The target is a nucleotidyltransferase domain-containing protein from Acinetobacter.

Target sequence: MLEFNNLYKEFKILKIDCHIYLFGSYLYNKNWADLDVLIIYKDYEDISMIKKVFSQNLLNTPLDLNFMTEEEEIFYNFINQTNAQQIFPKDIY

Starting antibody Fv, numbered sequentially along each chain: VH: QVQLQESGAELVRPGASVKLSCKASGYTFTTLFVNWVKQRPGQGLEWIGNIYPRSGKANYNQKFKDKATLTVDKSSNTAYIQLSSPTSEDSAVYYCTRFEGGQLYWGQGTTLTVSA VL: DIQLTQSPALMSASPGEKVTMTCSASSSVRVMYWYQQKPRSSPKPWIYLTSKLASGVPARFSGSGSGTSYSLTISSMEAEDAATYYCQQNYGGSLTFGGGTKLELK

Predicted starting complex, target first:
Amino acid sequence: MLEFNNLYKEFKILKIDCHIYLFGSYLYNKNWADLDVLIIYKDYEDISMIKKVFSQNLLNTPLDLNFMTEEEEIFYNFINQTNAQQIFPKDIY
Amino acid sequence: QVQLQESGAELVRPGASVKLSCKASGYTFTTLFVNWVKQRPGQGLEWIGNIYPRSGKANYNQKFKDKATLTVDKSSNTAYIQLSSPTSEDSAVYYCTRFEGGQLYWGQGTTLTVSA
Amino acid sequence: DIQLTQSPALMSASPGEKVTMTCSASSSVRVMYWYQQKPRSSPKPWIYLTSKLASGVPARFSGSGSGTSYSLTISSMEAEDAATYYCQQNYGGSLTFGGGTKLELK
């Protein structure tokens, strides 16, 4: 079980506005190979920093980071089709 | 800007398998789904399916599940559709499409003619 | 499977007339997309996300709707607007198109 608490702290400190979901084998298979992540971003200039936060906080974890705007996710209906689970922000109202 | 380049027109005999391609080029922030759409002469648009290049996983319209096979070559940013056992019903224009960077992109279409 | 029904299938309008065509979904969808297609040409993206015009689309075009009912409106018909218009949705796992509305110049 991976821990994401430091990642959440860094996003809040950096004031990055994004929504993060997990999908794929990590959710459903003990023998997962990659961590499949969907990042719904607001500012494309945040992408490089988001990548850096992930790589620095999940060392030795193969990452598959998938970036979409909200419009792109709506077009592909990606969250619904993959049964993705939101992990950030943690306090969803 | 993303550009979608489809392969050239094809004339095939019934039963001769055919593979059409769609190469994406231009500046992109992400690699997202490729959709395939069929249009018979004088008819409307039919979704065949899509493929997610990062995983290679395809989703199909049930009508086309036994007709079409979607694949990708990630190194060349090219998507493929293979049509098995073509009949005259498969004579159509085949389009690839992507939604990326807030824009819809369509290839120019590939005309497939299956001879009698 | 969400079915899209476009109405009317065929319509005519004189230059300057207001044109409205509709797209009805068999169940609620999030948004609607519209395409313009002229004979011997590929479909052109026309309206995104229900109401956003694609690049190069004249301001006389608009889109609206929610839930199961969506429309495309031309405030004042021009000769170049004669074409077939298709609606499209992708909510519910399958991408589907309406049957089209053919708009002719009267």

All structures, and all judgments of whether binding rose, fell or held, were computed rather than measured.

In the first trial, the heavy-chain R54W variant's predicted grip on the target was looser than before. The arginine, in CDR-H2, had formed a salt bridge with target D64 and hydrogen bonds to N66 and the L65 backbone. Tryptophan could not be placed reliably, and it lacks the charge and multiple donors that this polar patch probably calls for.

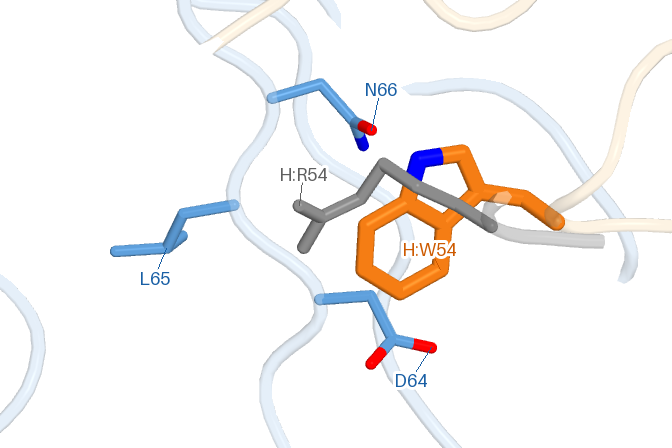
Heavy-chain R54W near target D64, L65 and N66, with the old side chain gray, the new one orange and target residues blue. Throughout, dashed lines are the polar contacts of just the one model drawn; the description keeps to bonds found in a majority of the models.

Light-chain Y33W was classed as affinity-preserving in the prediction. Both tyrosine and tryptophan packed against target F75 from CDR-L1, so the larger ring apparently fitted without adding anything. The starting design remained the parent.

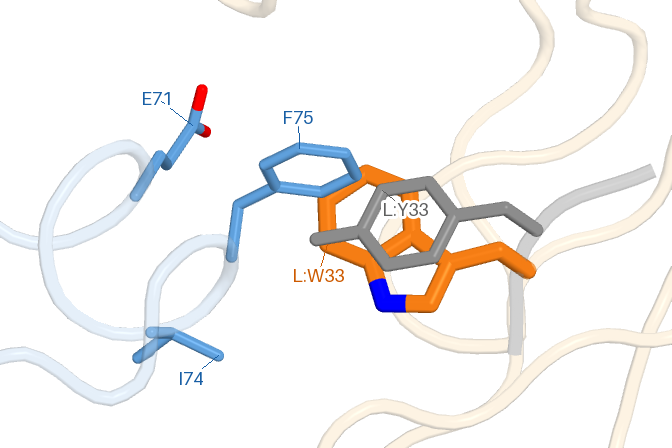
Light-chain Y33W near target E71, I74 and F75.

Heavy-chain R54G amounted to a downgrade in predicted binding. No dependable pose emerged, but glycine has no side chain to replace arginine's bonds to target D64, L65 and N66. With both a bulky and a minimal residue faring worse, arginine's chemistry seemed to matter more than its size.

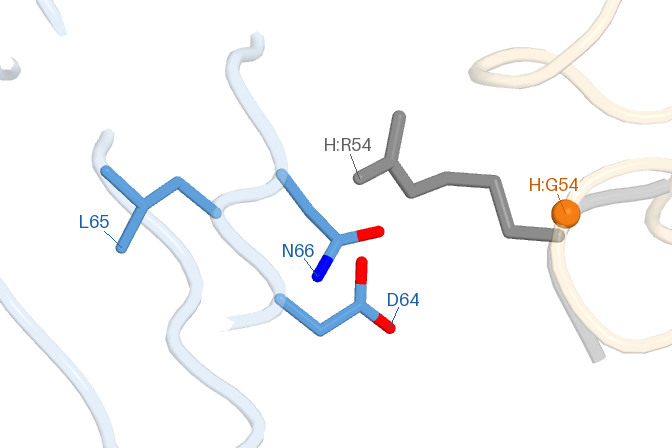
Heavy-chain R54G laid onto the parent's pose, near target D64, L65 and N66.

With heavy-chain F29E, predicted binding was up against the parent. In CDR-H1, phenylalanine had packed on target Y44, whereas glutamate lay against I47 and formed a salt bridge with K51, the likely source of the gain. Heavy-chain T30 took over the Y44 contact and light-chain L95 reached target F75, while heavy-chain Y52 and R54 lost packing on target F78 and N66, respectively. This variant became the parent.

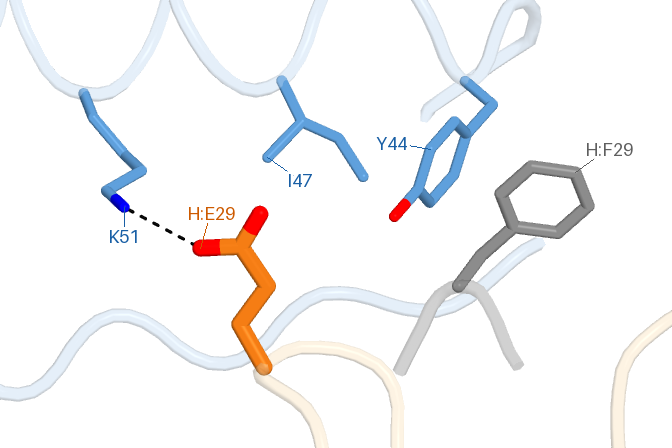
Heavy-chain F29E near target Y44, I47 and K51, with the old binder laid onto the new pose.

Given light-chain Y33F, the model expected unaltered binding. The ring still packed on target F75, although light-chain L95 lost its contact there. The hydroxyl appeared dispensable in this background, and the parent was kept.

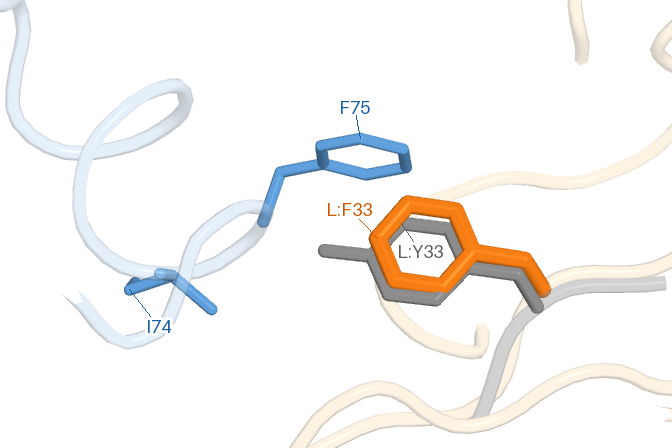
Light-chain Y33F near target I74 and F75.

On heavy-chain E29W, predicted binding went down sharply. The substitution removed the carboxylate that paired with target K51, and the tryptophan's position was uncertain. Together with the earlier phenylalanine, this suggested that the site rewarded negative charge over aromatic bulk.

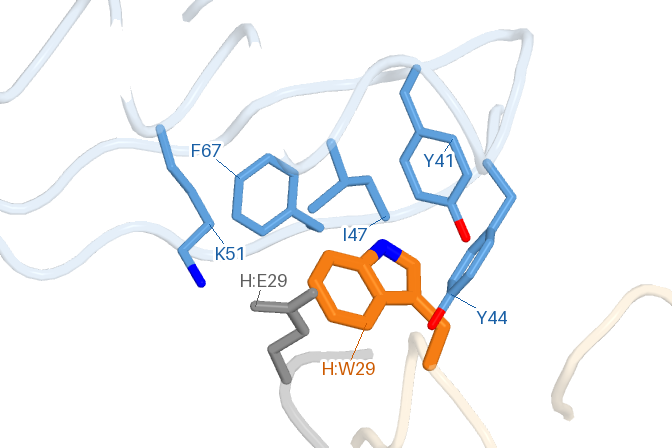
Heavy-chain E29W laid onto the parent's pose, near target Y41, Y44, I47, K51 and F67.

The light-chain G93V variant was predicted to hold the target more tightly, and it became the parent. Glycine and valine alike only grazed target Q81, so direct contact did not explain the gain. Light-chain N90 acquired a backbone hydrogen bond to target N77, while light-chain N90 and L95 stopped packing on target F75 and heavy-chain E29 left target I47. Valine may have restricted CDR-L3 to a more favorable shape.

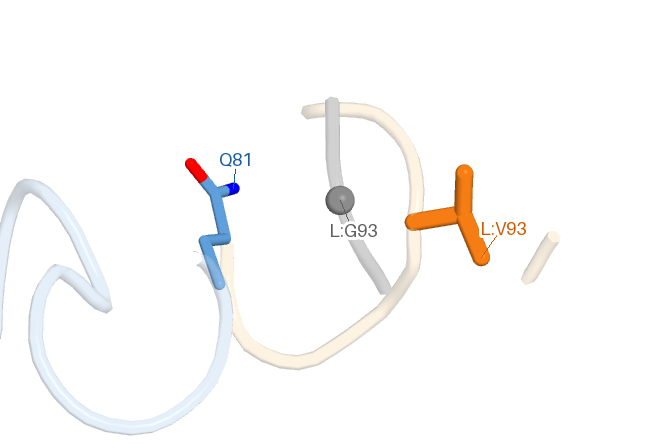
Light-chain G93V near target Q81.

Light-chain G92N was classed as lowering predicted affinity. This CDR-L3 position stayed at the fringe of target N77 and Q81, and light-chain N90 even gained packing on target F75 and a hydrogen bond to the I74 backbone. The contacts did not account for the decline, though the loop may need glycine's conformational freedom here.

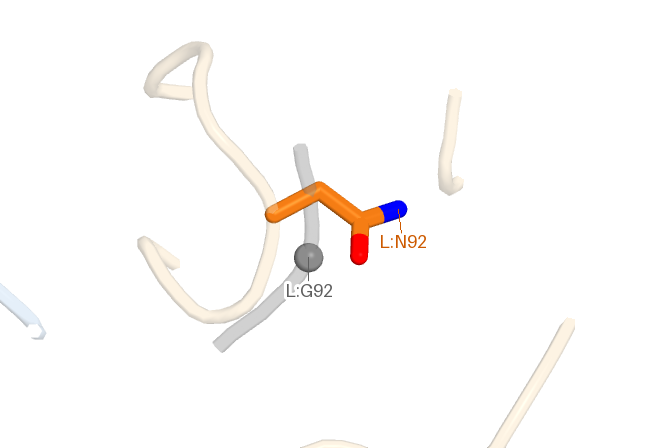
Light-chain G92N, with no target residue close enough to be drawn.

Heavy-chain F33I was a step down for modelled binding. Isoleucine kept phenylalanine's backbone hydrogen bond to target Y76 and its packing on Y76 and F78, and added M68. Heavy-chain T31 also gained a hydrogen bond to target N66, and heavy-chain Y52 packed on target F78. However, heavy-chain L32 lost its packing on target M68, E72 and Y76, suggesting that the branched side chain unsettled its CDR-H1 neighbor.

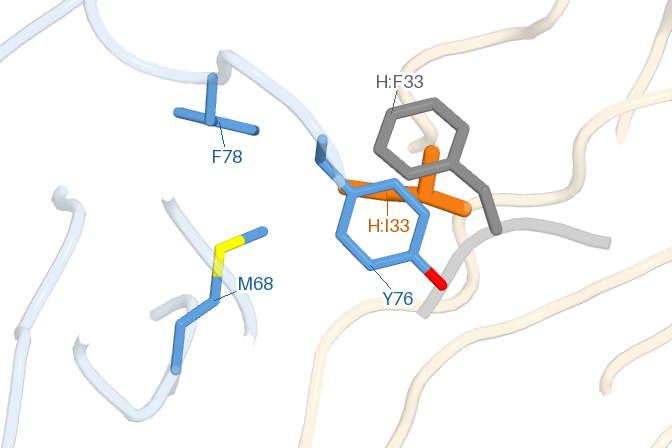
Heavy-chain F33I near target M68, Y76 and F78.

Light-chain Y33F, tried on the parent that now carried light-chain V93, left predicted binding lower. The ring packed on target F75 as before, and light-chain N90 regained packing there, so the contacts offered no clear cause. The substitution's earlier neutrality did not transfer to this background.

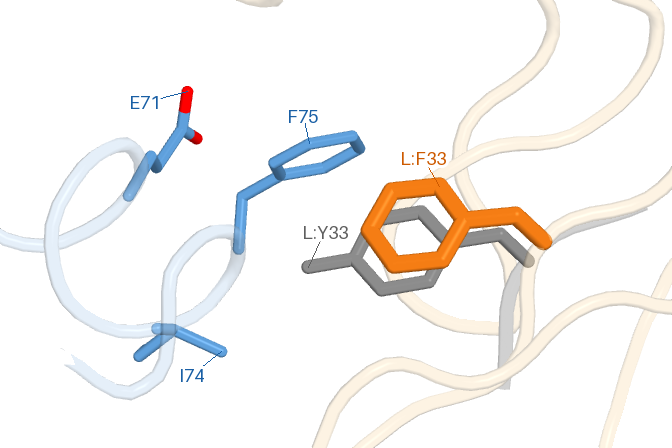
Light-chain Y33F near target E71, I74 and F75.

Given light-chain Q88V, the model expected greatly diminished binding. Glutamine had only brushed target F75, and valine made no stable contact. Further away, heavy-chain F33 lost its hydrogen bond to target Y76 and its packing on F78, and heavy-chain Y52 came off target N66. Packing gained by heavy-chain E29, heavy-chain T30 and light-chain N90, on target I47, Y41 and F75 respectively, did not compensate. The glutamine, at the base of CDR-L3, probably supported the shape of the binding site.

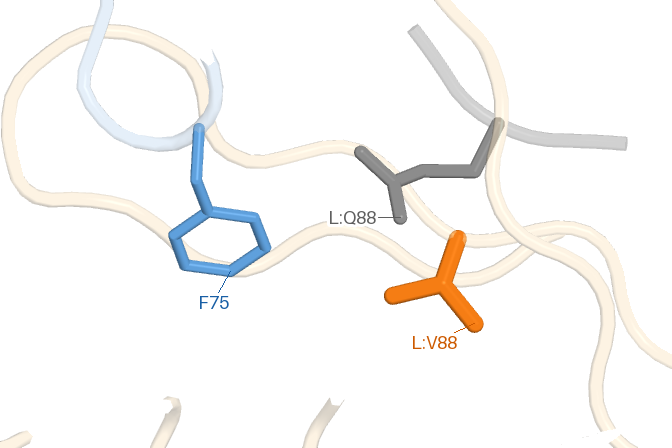
Light-chain Q88V near target F75.

For heavy-chain L32F, predicted binding fell. Leucine had packed against target M68, E72 and Y76, but phenylalanine made only glancing contact with the latter two. A rigid, flat ring seemed a poorer match for this space than a branched aliphatic side chain.

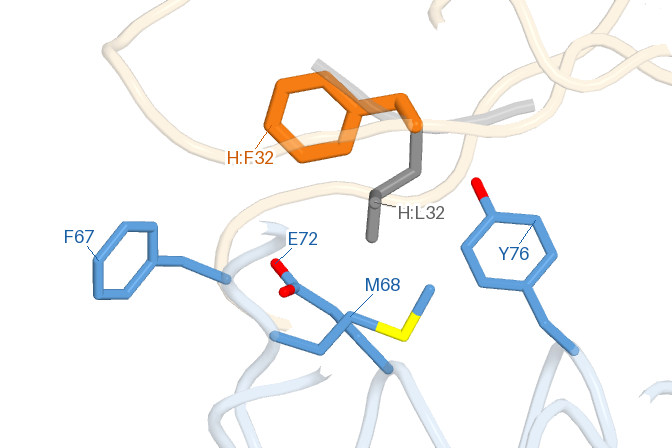
Heavy-chain L32F near target F67, M68, E72 and Y76.

The heavy-chain T30I variant's predicted grip was no tighter or looser than the parent's. Isoleucine turned threonine's light contacts with target Y41, Y44, I47 and F67 into full packing. Covering this hydrophobic patch from CDR-H1 brought no evident benefit, and the threonine stayed.

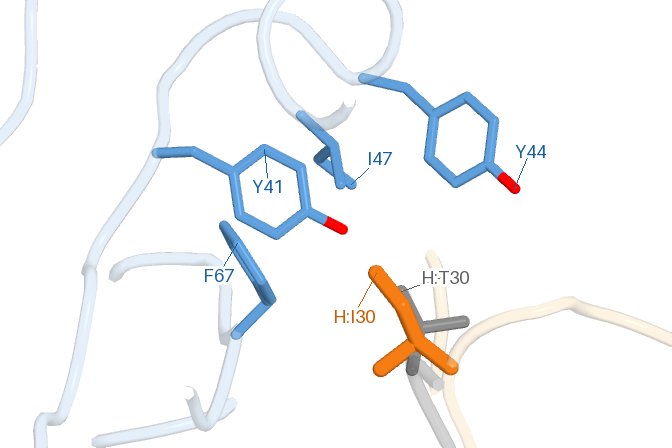
Heavy-chain T30I near target Y41, Y44, I47 and F67.

Light-chain N90T was classed as enhancing predicted affinity and was carried forward. Asparagine, in CDR-L3, had hydrogen-bonded to the backbone of target F75 and, through its own backbone, to target N77. Threonine gave up the N77 bond but bonded to the backbones of both I74 and F75 while packing on F75. Its hydroxyl and methyl groups plausibly suited a spot where exposed backbone lay beside an aromatic ring.

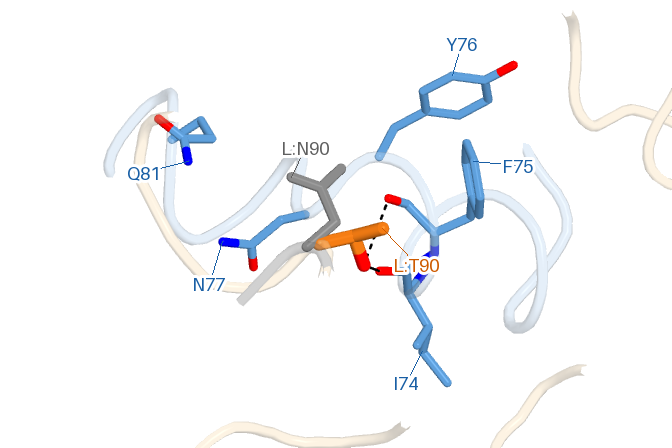
Light-chain N90T near target I74, F75, Y76, N77 and Q81.

Heavy-chain P53S counted as a downgrade to expected binding. Neither residue made lasting contact with the target, yet heavy-chain L32 lost packing on target E72 and Y76, and heavy-chain Y52 traded packing on target N66 for F78. Proline's rigidity may have held CDR-H2 and the adjacent loop in place.

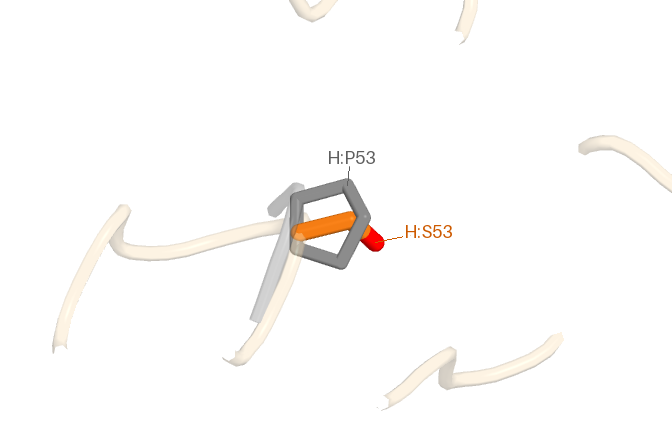
Heavy-chain P53S, with no target residue close enough to be drawn.

With heavy-chain L32H, predicted binding was down against the parent. Like phenylalanine, histidine lost leucine's contact with target M68 and only skimmed E72 and Y76. Light-chain V31 also left target I74, although heavy-chain T30 and Y52 gained packing on target Y41 and F78, respectively. The two rings differed in polarity but behaved alike, which pointed to shape as the problem.

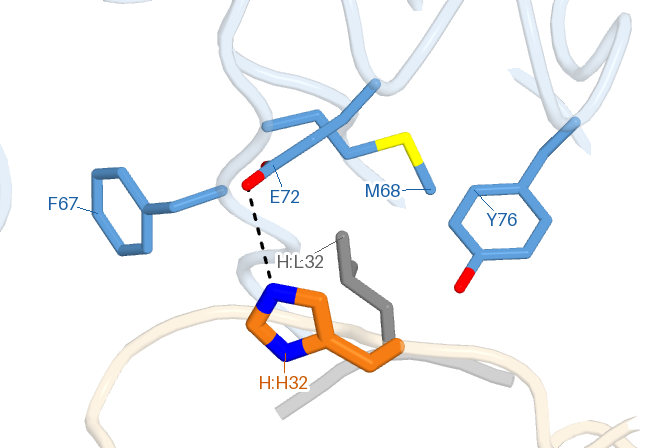
Heavy-chain L32H near target F67, M68, E72 and Y76.

Given light-chain G92N on the parent carrying light-chain T90, the model expected much weaker binding. In this parent, the glycine backbone hydrogen-bonded to target Q81. Asparagine reduced that to a faint contact, and the only gain was heavy-chain T30 packing on target Y41. The lost bond may explain why the penalty exceeded that of the earlier G92N trial.

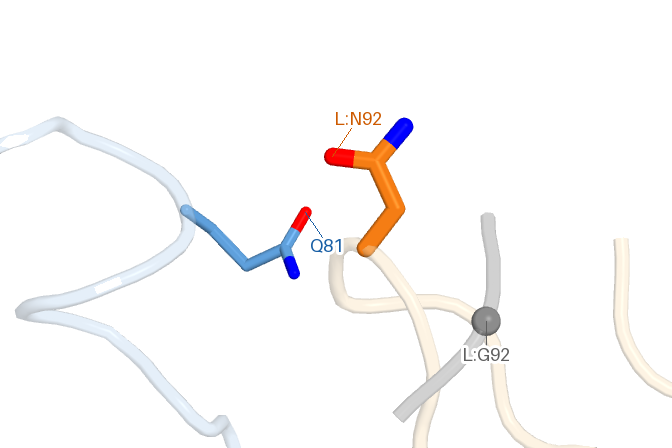
Light-chain G92N near target Q81, with the old binder laid onto the new pose.

The best design combined heavy-chain F29E with light-chain N90T/G93V. It was predicted to bind far better than the starting design, with moderate confidence in the modelled interface.

Final sequence: VH: QVQLQESGAELVRPGASVKLSCKASGYTETTLFVNWVKQRPGQGLEWIGNIYPRSGKANYNQKFKDKATLTVDKSSNTAYIQLSSPTSEDSAVYYCTRFEGGQLYWGQGTTLTVSA VL: DIQLTQSPALMSASPGEKVTMTCSASSSVRVMYWYQQKPRSSPKPWIYLTSKLASGVPARFSGSGSGTSYSLTISSMEAEDAATYYCQQTYGVSLTFGGGTKLELK

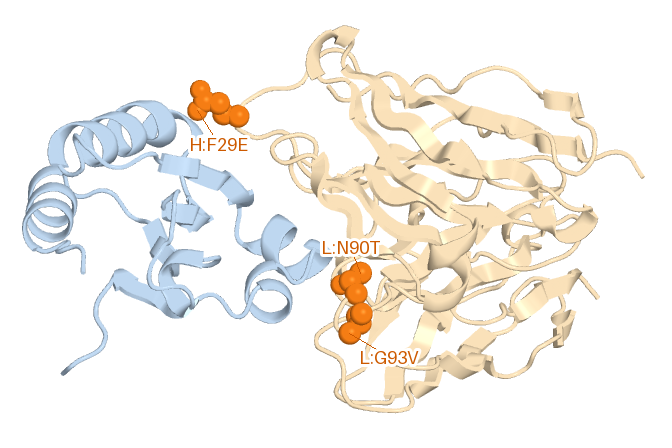
The final complex, with the target pale blue, the binder pale orange and the side chains that differ from the start as orange spheres.

Overall, the predictions favored hydrophobic packing around target I74, F75, Y76 and F78, bordered by matched charges. On the heavy chain, that meant leucine at 32 and phenylalanine at 33, with F99 spanning target E71, E72, F75 and Y76. On the light chain, it meant an aromatic residue at 33, most safely tyrosine, and threonine at 90 to combine packing with bonds to the target backbone. At the edges, the model preferred heavy-chain E29 opposite target K51 and heavy-chain R54 opposite target D64 and N66. Light-chain R30 and K52 paired with target E73 and E71, respectively, though neither was varied, nor was heavy-chain F99.

Residues with little direct packing also mattered: the predictions favored keeping heavy-chain P53 and light-chain Q88, G92 and V93, probably for loop shape. They disfavored rings at heavy-chain 29 and 32, isoleucine at heavy-chain 33, loss of the arginine at heavy-chain 54 and asparagine at light-chain 92. Extra bulk at heavy-chain 30 or light-chain 33 brought no predicted gain.